User: The target is a diguanylate cyclase/phosphodiesterase from Acidithiobacillus, possibly just one domain of it, and the design is a 94-residue minibinder.

Target: MIVIHNQRVKSFIGALHSSAPFPALVTEPDAENSCHLGLWLLGEGKLQYGGNAALYRQLQERHARLHALAREAKALYDAGDKKGALQKGMDLERENEKLMALLKQ

Starting design: MSPERRLRRARRKLDDLPTMLQFSAMYIQKYGREYQEARQNGESEEVVQNLKQQVQAYKRGYANTYAEYQRVKRRVARLEAGGDDDDDDDDDDD

Computed backbone of the complex, before any changes:
Amino acid sequence: MIVIHNQRVKSFIGALHSSAPFPALVTEPDAENSCHLGLWLLGEGKLQYGGNAALYRQLQERHARLHALAREAKALYDAGDKKGALQKGMDLERENEKLMALLKQ
Amino acid sequence: MSPERRLRRARRKLDDLPTMLQFSAMYIQKYGREYQEARQNGESEEVVQNLKQQVQAYKRGYANTYAEYQRVKRRVARLEAGGDDDDDDDDDDD
């Protein structure tokens, strides 16, 4: 789960820099519930972390924020604000690092 | 678009491009280190190849941004000298 998720985050940020095709299930409506990490959080992840309500909520919130940042970056990119898009991509990576740190708890 | 607006637009672009180069360079360095660590640690071929592809994507982004930086530098110099601006953007088909 974590390897696939991180590969997609990196591919998304890379597309902002290189104008390569963007990966699917990142910016689409409701992507949080259909991406690999989203599905895991609703299943096995809920069993693993659901006994710690504060941590599980933080995982859900940071995961949702990750997709929101990706949507913001894509919107800036589509509007031609490439510098802003790249800066938002840095915010996206930092948020992903925080999410990964929570998952190690 | 007026000559003054063209020059202001070109100058803003010129001011932004070094920062965009810095962003790409940071990711080249970061994922380059991750790539070497993955190789040293004997991580799967899939993980290693994915990191290599990411480094190459940022290198392409850097190269494209650098070429744009050189083009915009020349355009600003022409506009400041009162020269003609054809709006010669590599994104255009002409």

How does the design sit on the target?

Advisor: Every structure and binding outcome here comes from prediction, and none from measurement. Two binder helices lie against a helical face of the target. On helix 1, D16, T19 and M20 gather around target K83, while F23, M26 and Y27 cover a largely nonpolar stretch formed by target I13, L86 and M90. Binder S24 hydrogen-bonds to target H17, and binder K30, Y31 and E34 meet the target's charged E93, E97 and K10. From helix 2, N50, Q54 and Y58 run along the target from Q7 to H17.

User: Take the starting design as the template, meaning the best so far, on which each variant is built. What does N50H do?

Advisor: Binder N50 rests against target Q7. With histidine there, predicted affinity increases greatly, and this variant becomes the template. H50 keeps that packing and hydrogen-bonds to the Q7 backbone and to target S11, while binder L51 comes to lie against target K10. The ring, which can both donate and accept hydrogen bonds, probably bridges groups that asparagine does not reach.

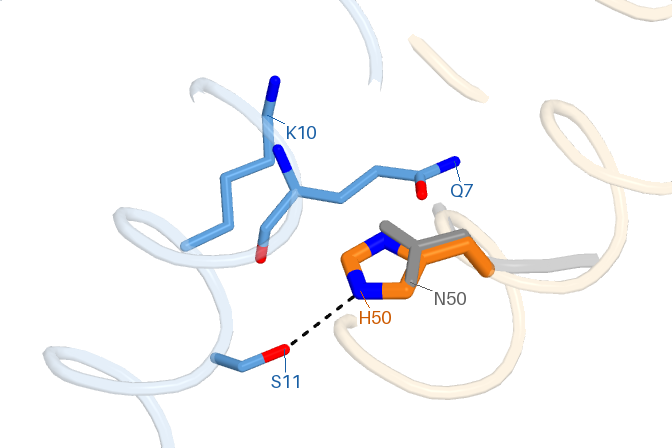
N50H is shown with target Q7, K10 and S11, the old side chain in gray, the new one in orange and target residues in blue. Throughout, dashed lines are the polar contacts of just the one model drawn; a bond that most other predictions lack is treated as absent in the text.

User: What about H50K, replacing the histidine that links target Q7 and S11?

Advisor: It scores far below the template, and no reliable binding pose emerges. Lysine is flexible, only donates hydrogen bonds and would bring a positive charge near target K10, any of which might contribute.

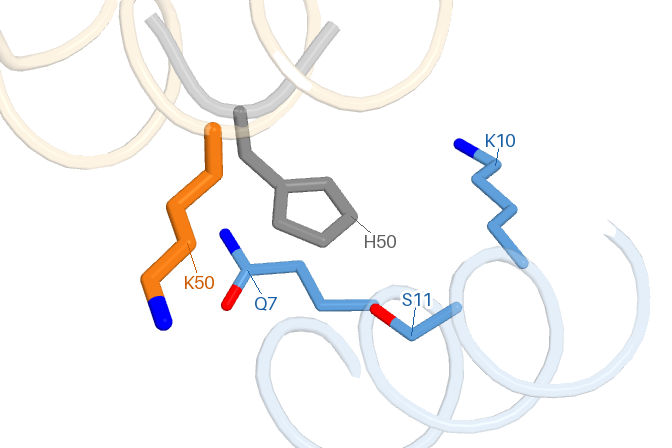
H50K is shown beside target Q7, K10 and S11.

User: Next door, binder L51 lies against target K10. How does L51M fare?

Advisor: The substitution is predicted to be very damaging, leaving the complex without a dependable placement. Branched leucine may brace this region better than flexible methionine, but its modest contact hardly explains so large an effect.

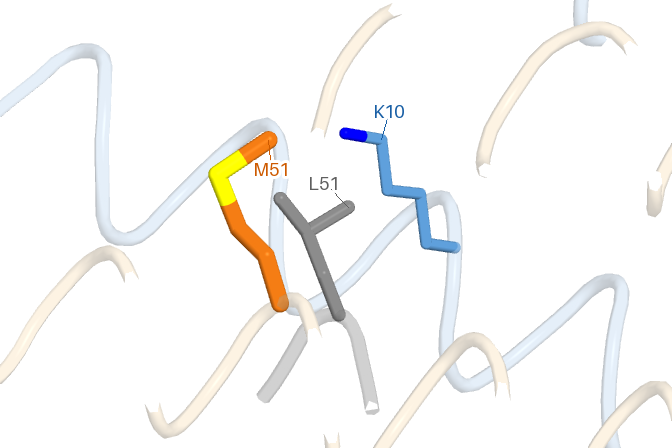
L51M is shown with target K10.

User: And M20I together with K30R?

Advisor: Binder M20 nestles against target K82, K83 and L86, and binder K30 packs on target E93 and forms a salt bridge with it. The pair underperforms in silico. I20 keeps the same neighbors and R30 keeps the salt bridge, but the packing on E93 goes, and binder M26 and Y27 both lose touch with target M90. That looser nonpolar cover may be the cost, though neither substitution can be singled out.

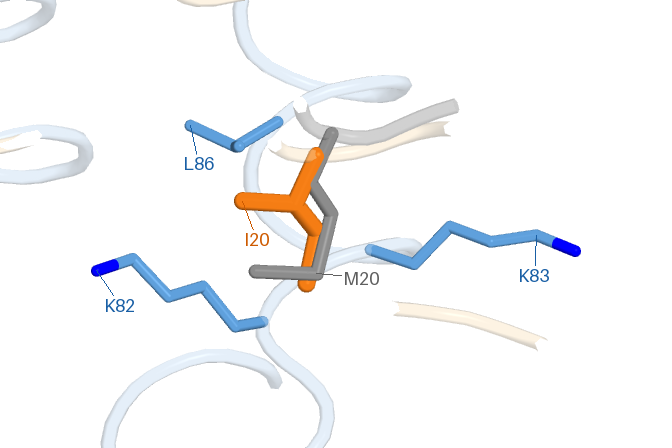
M20I is shown with target K82, K83 and L86.

User: Binder V47 only grazes target V3 and Q7. What happens with V47A?

Advisor: The predicted effect is negative. Alanine still brushes Q7 but no longer reaches V3, and binder Q54 loses its hydrogen bond to target S11. Valine may help seat this end of helix 2, although such slight contacts leave the reason uncertain.

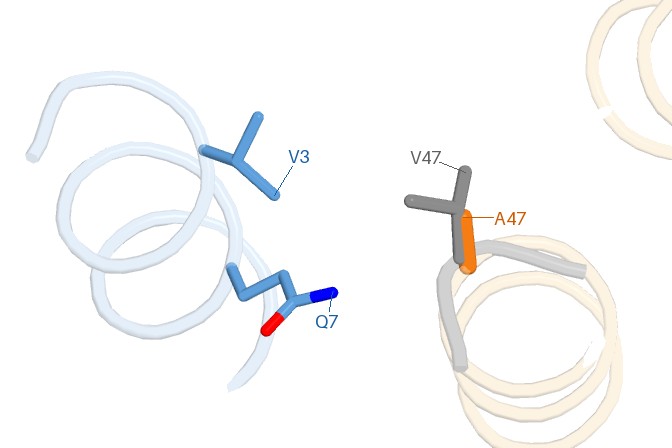
V47A is shown near target V3 and Q7.

User: What does Y27M do?

Advisor: Binder Y27 sits among target I13, H17, M90 and E93, and hydrogen-bonds to E93. With methionine, predicted affinity decreases sharply and the model cannot settle on a pose. A slender chain probably cannot replace a broad, flat ring that touches both target helices here.

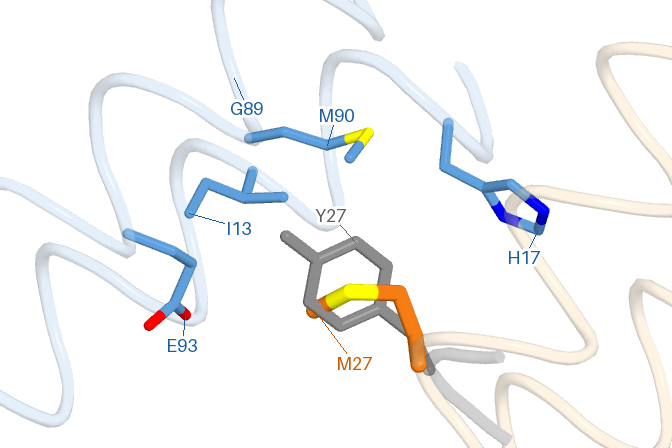
Y27M is shown among target I13, H17, G89, M90 and E93.

User: How about Q54H with G61Y?

Advisor: Binder Q54 leans on target K10 and hydrogen-bonds to S11, while binder G61 scarcely meets target H17 and S18. This variant scores far below the template. H54 keeps only the K10 contact, and Y61 presses against H17 and S18. Hydrogen bonds are lost from binder S24 to target H17, from Y27 to E93 and from H50 to the Q7 backbone. Binder Y27 bonds to the target G89 backbone instead, and binder E34 approaches the like-charged target E93. The added bulk may shift the whole interface, but either substitution could be responsible.

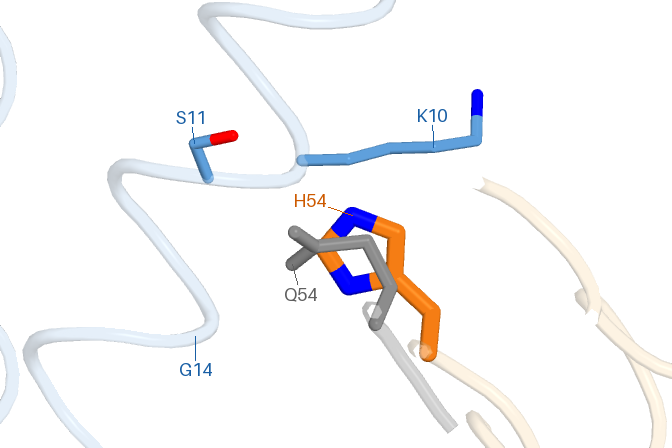
Q54H is shown with target K10, S11 and G14.

User: And F23Y combined with Q54R?

Advisor: Binder F23 covers target L86, Q87 and M90, and Q54 again starts against target K10 and S11. The predicted effect is strongly negative, with no trustworthy pose. A hydroxyl may be awkward on that nonpolar patch, and arginine may repel K10, but these possibilities cannot be separated.

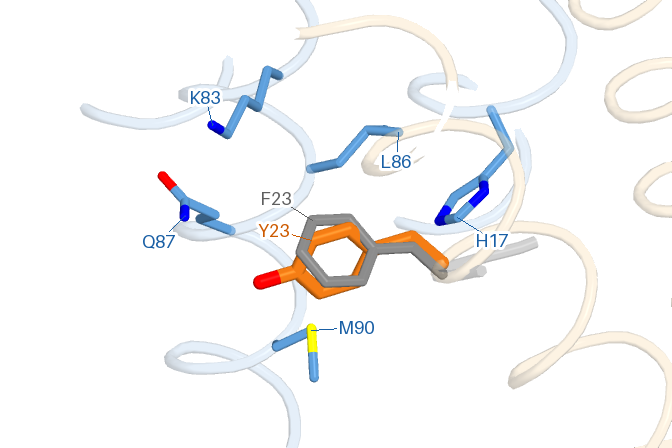
F23Y, laid onto the earlier design's pose, is shown with target H17, K83, L86, Q87 and M90.

User: What comes of S24E plus Y27N?

Advisor: Binder S24 hydrogen-bonds to target H17, and Y27 fills the space between that histidine and target I13, M90 and E93. The variant underperforms badly in silico, and its placement is unresolved. Losing the ring could be enough, as Y27M suggests, though the longer, charged glutamate may also crowd H17.

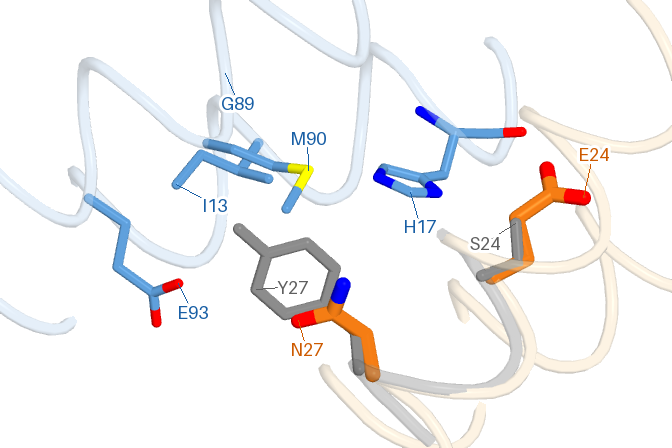
Y27N and S24E, laid onto the earlier design's pose, are shown with target I13, H17, G89, M90 and E93.

User: Binder T19 touches target K83. What about T19D?

Advisor: It is predicted to be tolerated, with no real change, so the template stays. Aspartate keeps the contact and adds a salt bridge to K83. That lysine already pairs with binder D16, and a further charge pair near solvent probably gains little over contact with water.

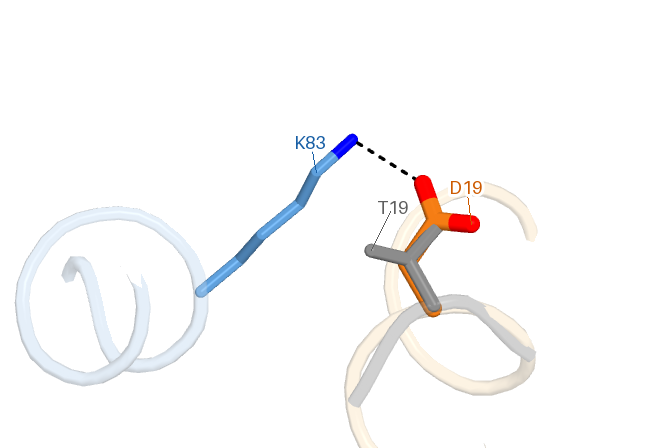
T19D is shown beside target K83.

User: What does F23I do to the contact with target L86, Q87 and M90?

Advisor: Predicted affinity increases, and this becomes the new template. Isoleucine packs on the same residues, while binder Q54 gives up its hydrogen bond to target S11. A compact, branched hydrocarbon may fit the patch more snugly than a ring, though the contacts alone do not show why.

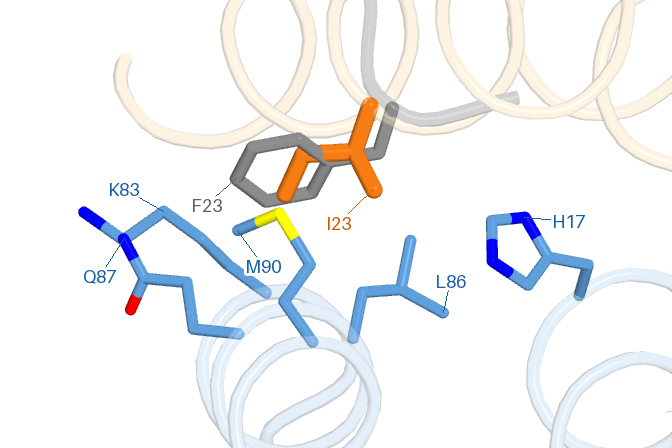
F23I is shown with target H17, K83, L86, Q87 and M90.

User: And G61I, where the binder's glycine barely reaches target H17 and S18?

Advisor: It scores about level with the template and is not kept. I61 packs on H17, and binder V47 closes on target V3. However, binder S24 and Y27 lose their hydrogen bonds to target H17 and E93, and binder E34 nears the like-charged target E97. The gains and losses may simply cancel.

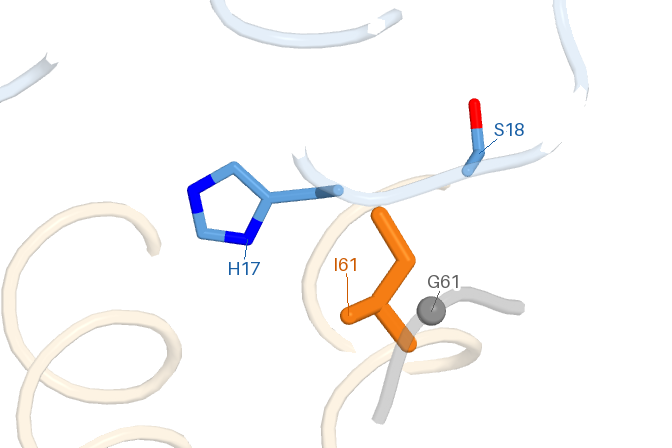
G61I is shown near target H17 and S18.

User: How does S24D with H50M fare?

Advisor: Binder S24 hydrogen-bonds to target H17, and binder H50 to target S11 and the Q7 backbone. Together the substitutions are predicted to be highly damaging. D24 still bonds to H17, but M50 merely rests on Q7, and binder Y27 loses its bond to target E93. Removing the polar group at 50 is a plausible cause, though the new charge at 24 may matter too.

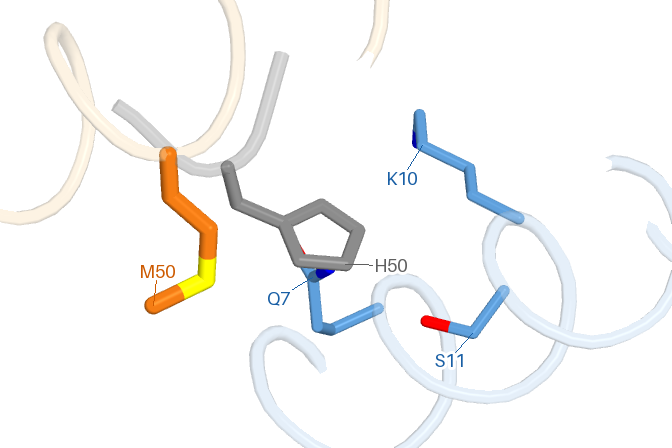
H50M is shown with target Q7, K10 and S11.

User: What about I23Q, where the binder's isoleucine covers target L86, Q87 and M90?

Advisor: Here predicted affinity decreases steeply. Glutamine still touches L86 and M90 and even hydrogen-bonds to Q87. That bond probably cannot repay the cost of taking an amide out of water and placing it against nonpolar side chains.

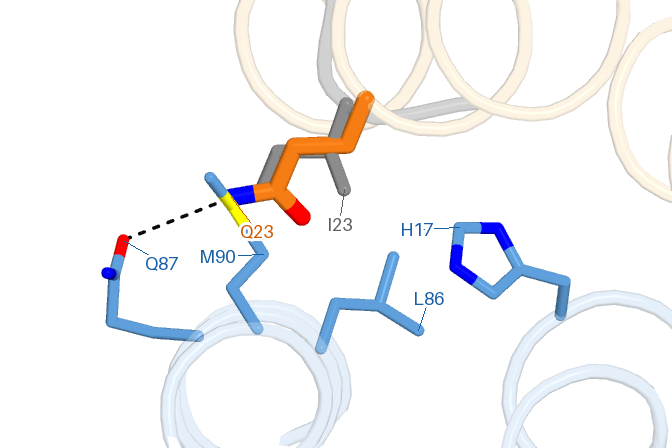
I23Q is shown with target H17, L86, Q87 and M90.

User: What happens with Y27F and Y31R together?

Advisor: Both binder tyrosines start out hydrogen-bonded to target E93, with Y27 also packed among I13, H17 and M90, and Y31 against target K10. The variant outperforms the template in silico and replaces it. F27 keeps the ring's packing without the hydrogen bond. R31 forms a salt bridge with E93 and still lies along K10 despite their like charges, while binder L51 loses contact with K10. The salt bridge may drive the gain, but this variant alone cannot establish that.

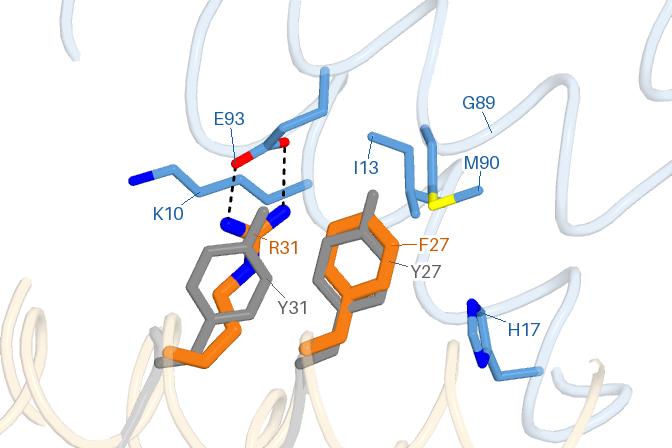
Y27F and Y31R are shown with target K10, I13, H17, G89, M90 and E93.

User: And H50N with Y58V?

Advisor: Binder H50 links target Q7 and S11, while binder Y58 packs on target I13, G14 and H17 and hydrogen-bonds to the G14 backbone. The predicted effect is about neutral, and the template stands. N50 keeps only the Q7 packing and V58 only H17, while binder Q54 regains its bond to S11. The contacts do not explain why these losses cost so little. Valine may offset the reversal at 50, or histidine may matter less in this template.

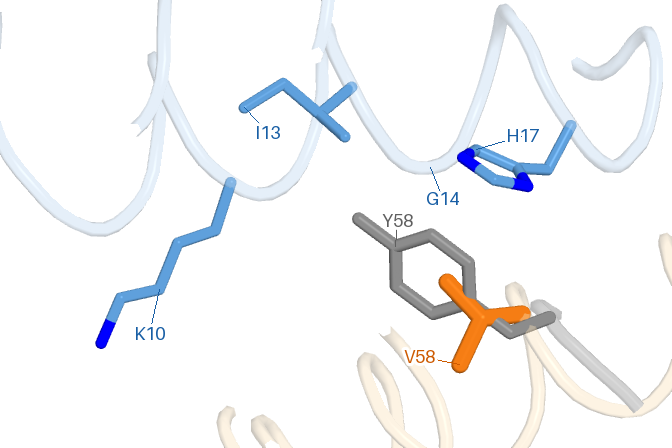
Y58V is shown with target K10, I13, G14 and H17.

User: Binder F27 sits among target I13, H17, M90 and E93. What does F27Y do?

Advisor: Predicted affinity is essentially unchanged, so F27 stays. Tyrosine keeps the same packing and adds a hydrogen bond to the target G89 backbone. The ring therefore seems to matter more than the hydroxyl. Since either ring does about as well alongside R31, the earlier paired gain most likely comes from Y31R.

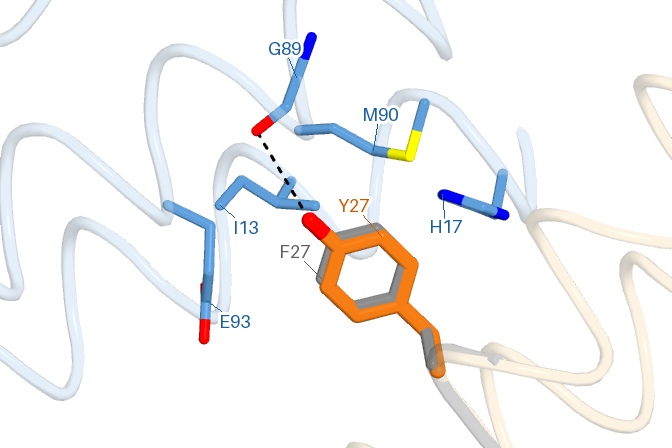
F27Y is shown with target I13, H17, G89, M90 and E93.

User: Which design is best overall, and what does this target want from a binder?

Advisor: The best carries F23I, Y27F, Y31R and N50H. It scores far above the starting design, with a confidently predicted interface.

Final design: MSPERRLRRARRKLDDLPTMLQISAMFIQKRGREYQEARQNGESEEVVQHLKQQVQAYKRGYANTYAEYQRVKRRVARLEAGGDDDDDDDDDDD

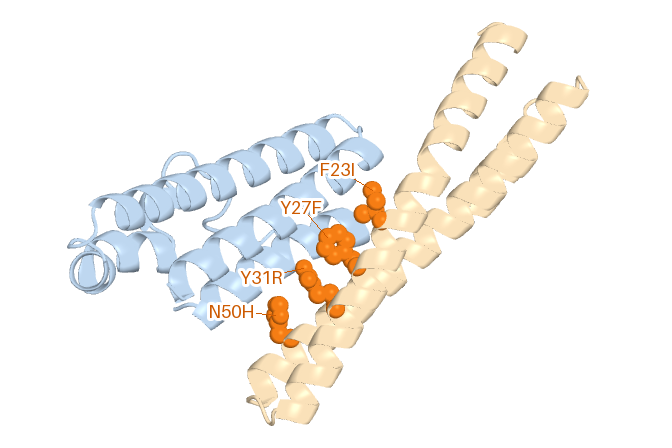
The whole final complex is shown with the target in pale blue, the binder in pale orange and side chains that differ from the start as orange spheres.

The predictions favor nonpolar cover over target I13, L86 and M90, with isoleucine at binder position 23 and an aromatic ring, phenylalanine or tyrosine, at 27. Beside that core, they favor arginine at 31 to pair with target E93. On helix 2, they favor histidine at 50 to reach target Q7 and S11, although asparagine is tolerated alongside V58, and they favor keeping V47 and L51. Binder D16 and E34 remain as partners for target K83 and K10, but their value is untested.

The predictions argue against glutamine at 23, methionine at 27 or 51, lysine at 50 and alanine at 47. Substitutions at 20, 24, 30 and 54 score lower only in combinations, so keeping M20, S24, K30 and Q54 is the cautious choice. Extra contacts at 19 and 61 bring no predicted gain, and a new hydrogen bond does not appear to make up for putting a polar side chain on the nonpolar core.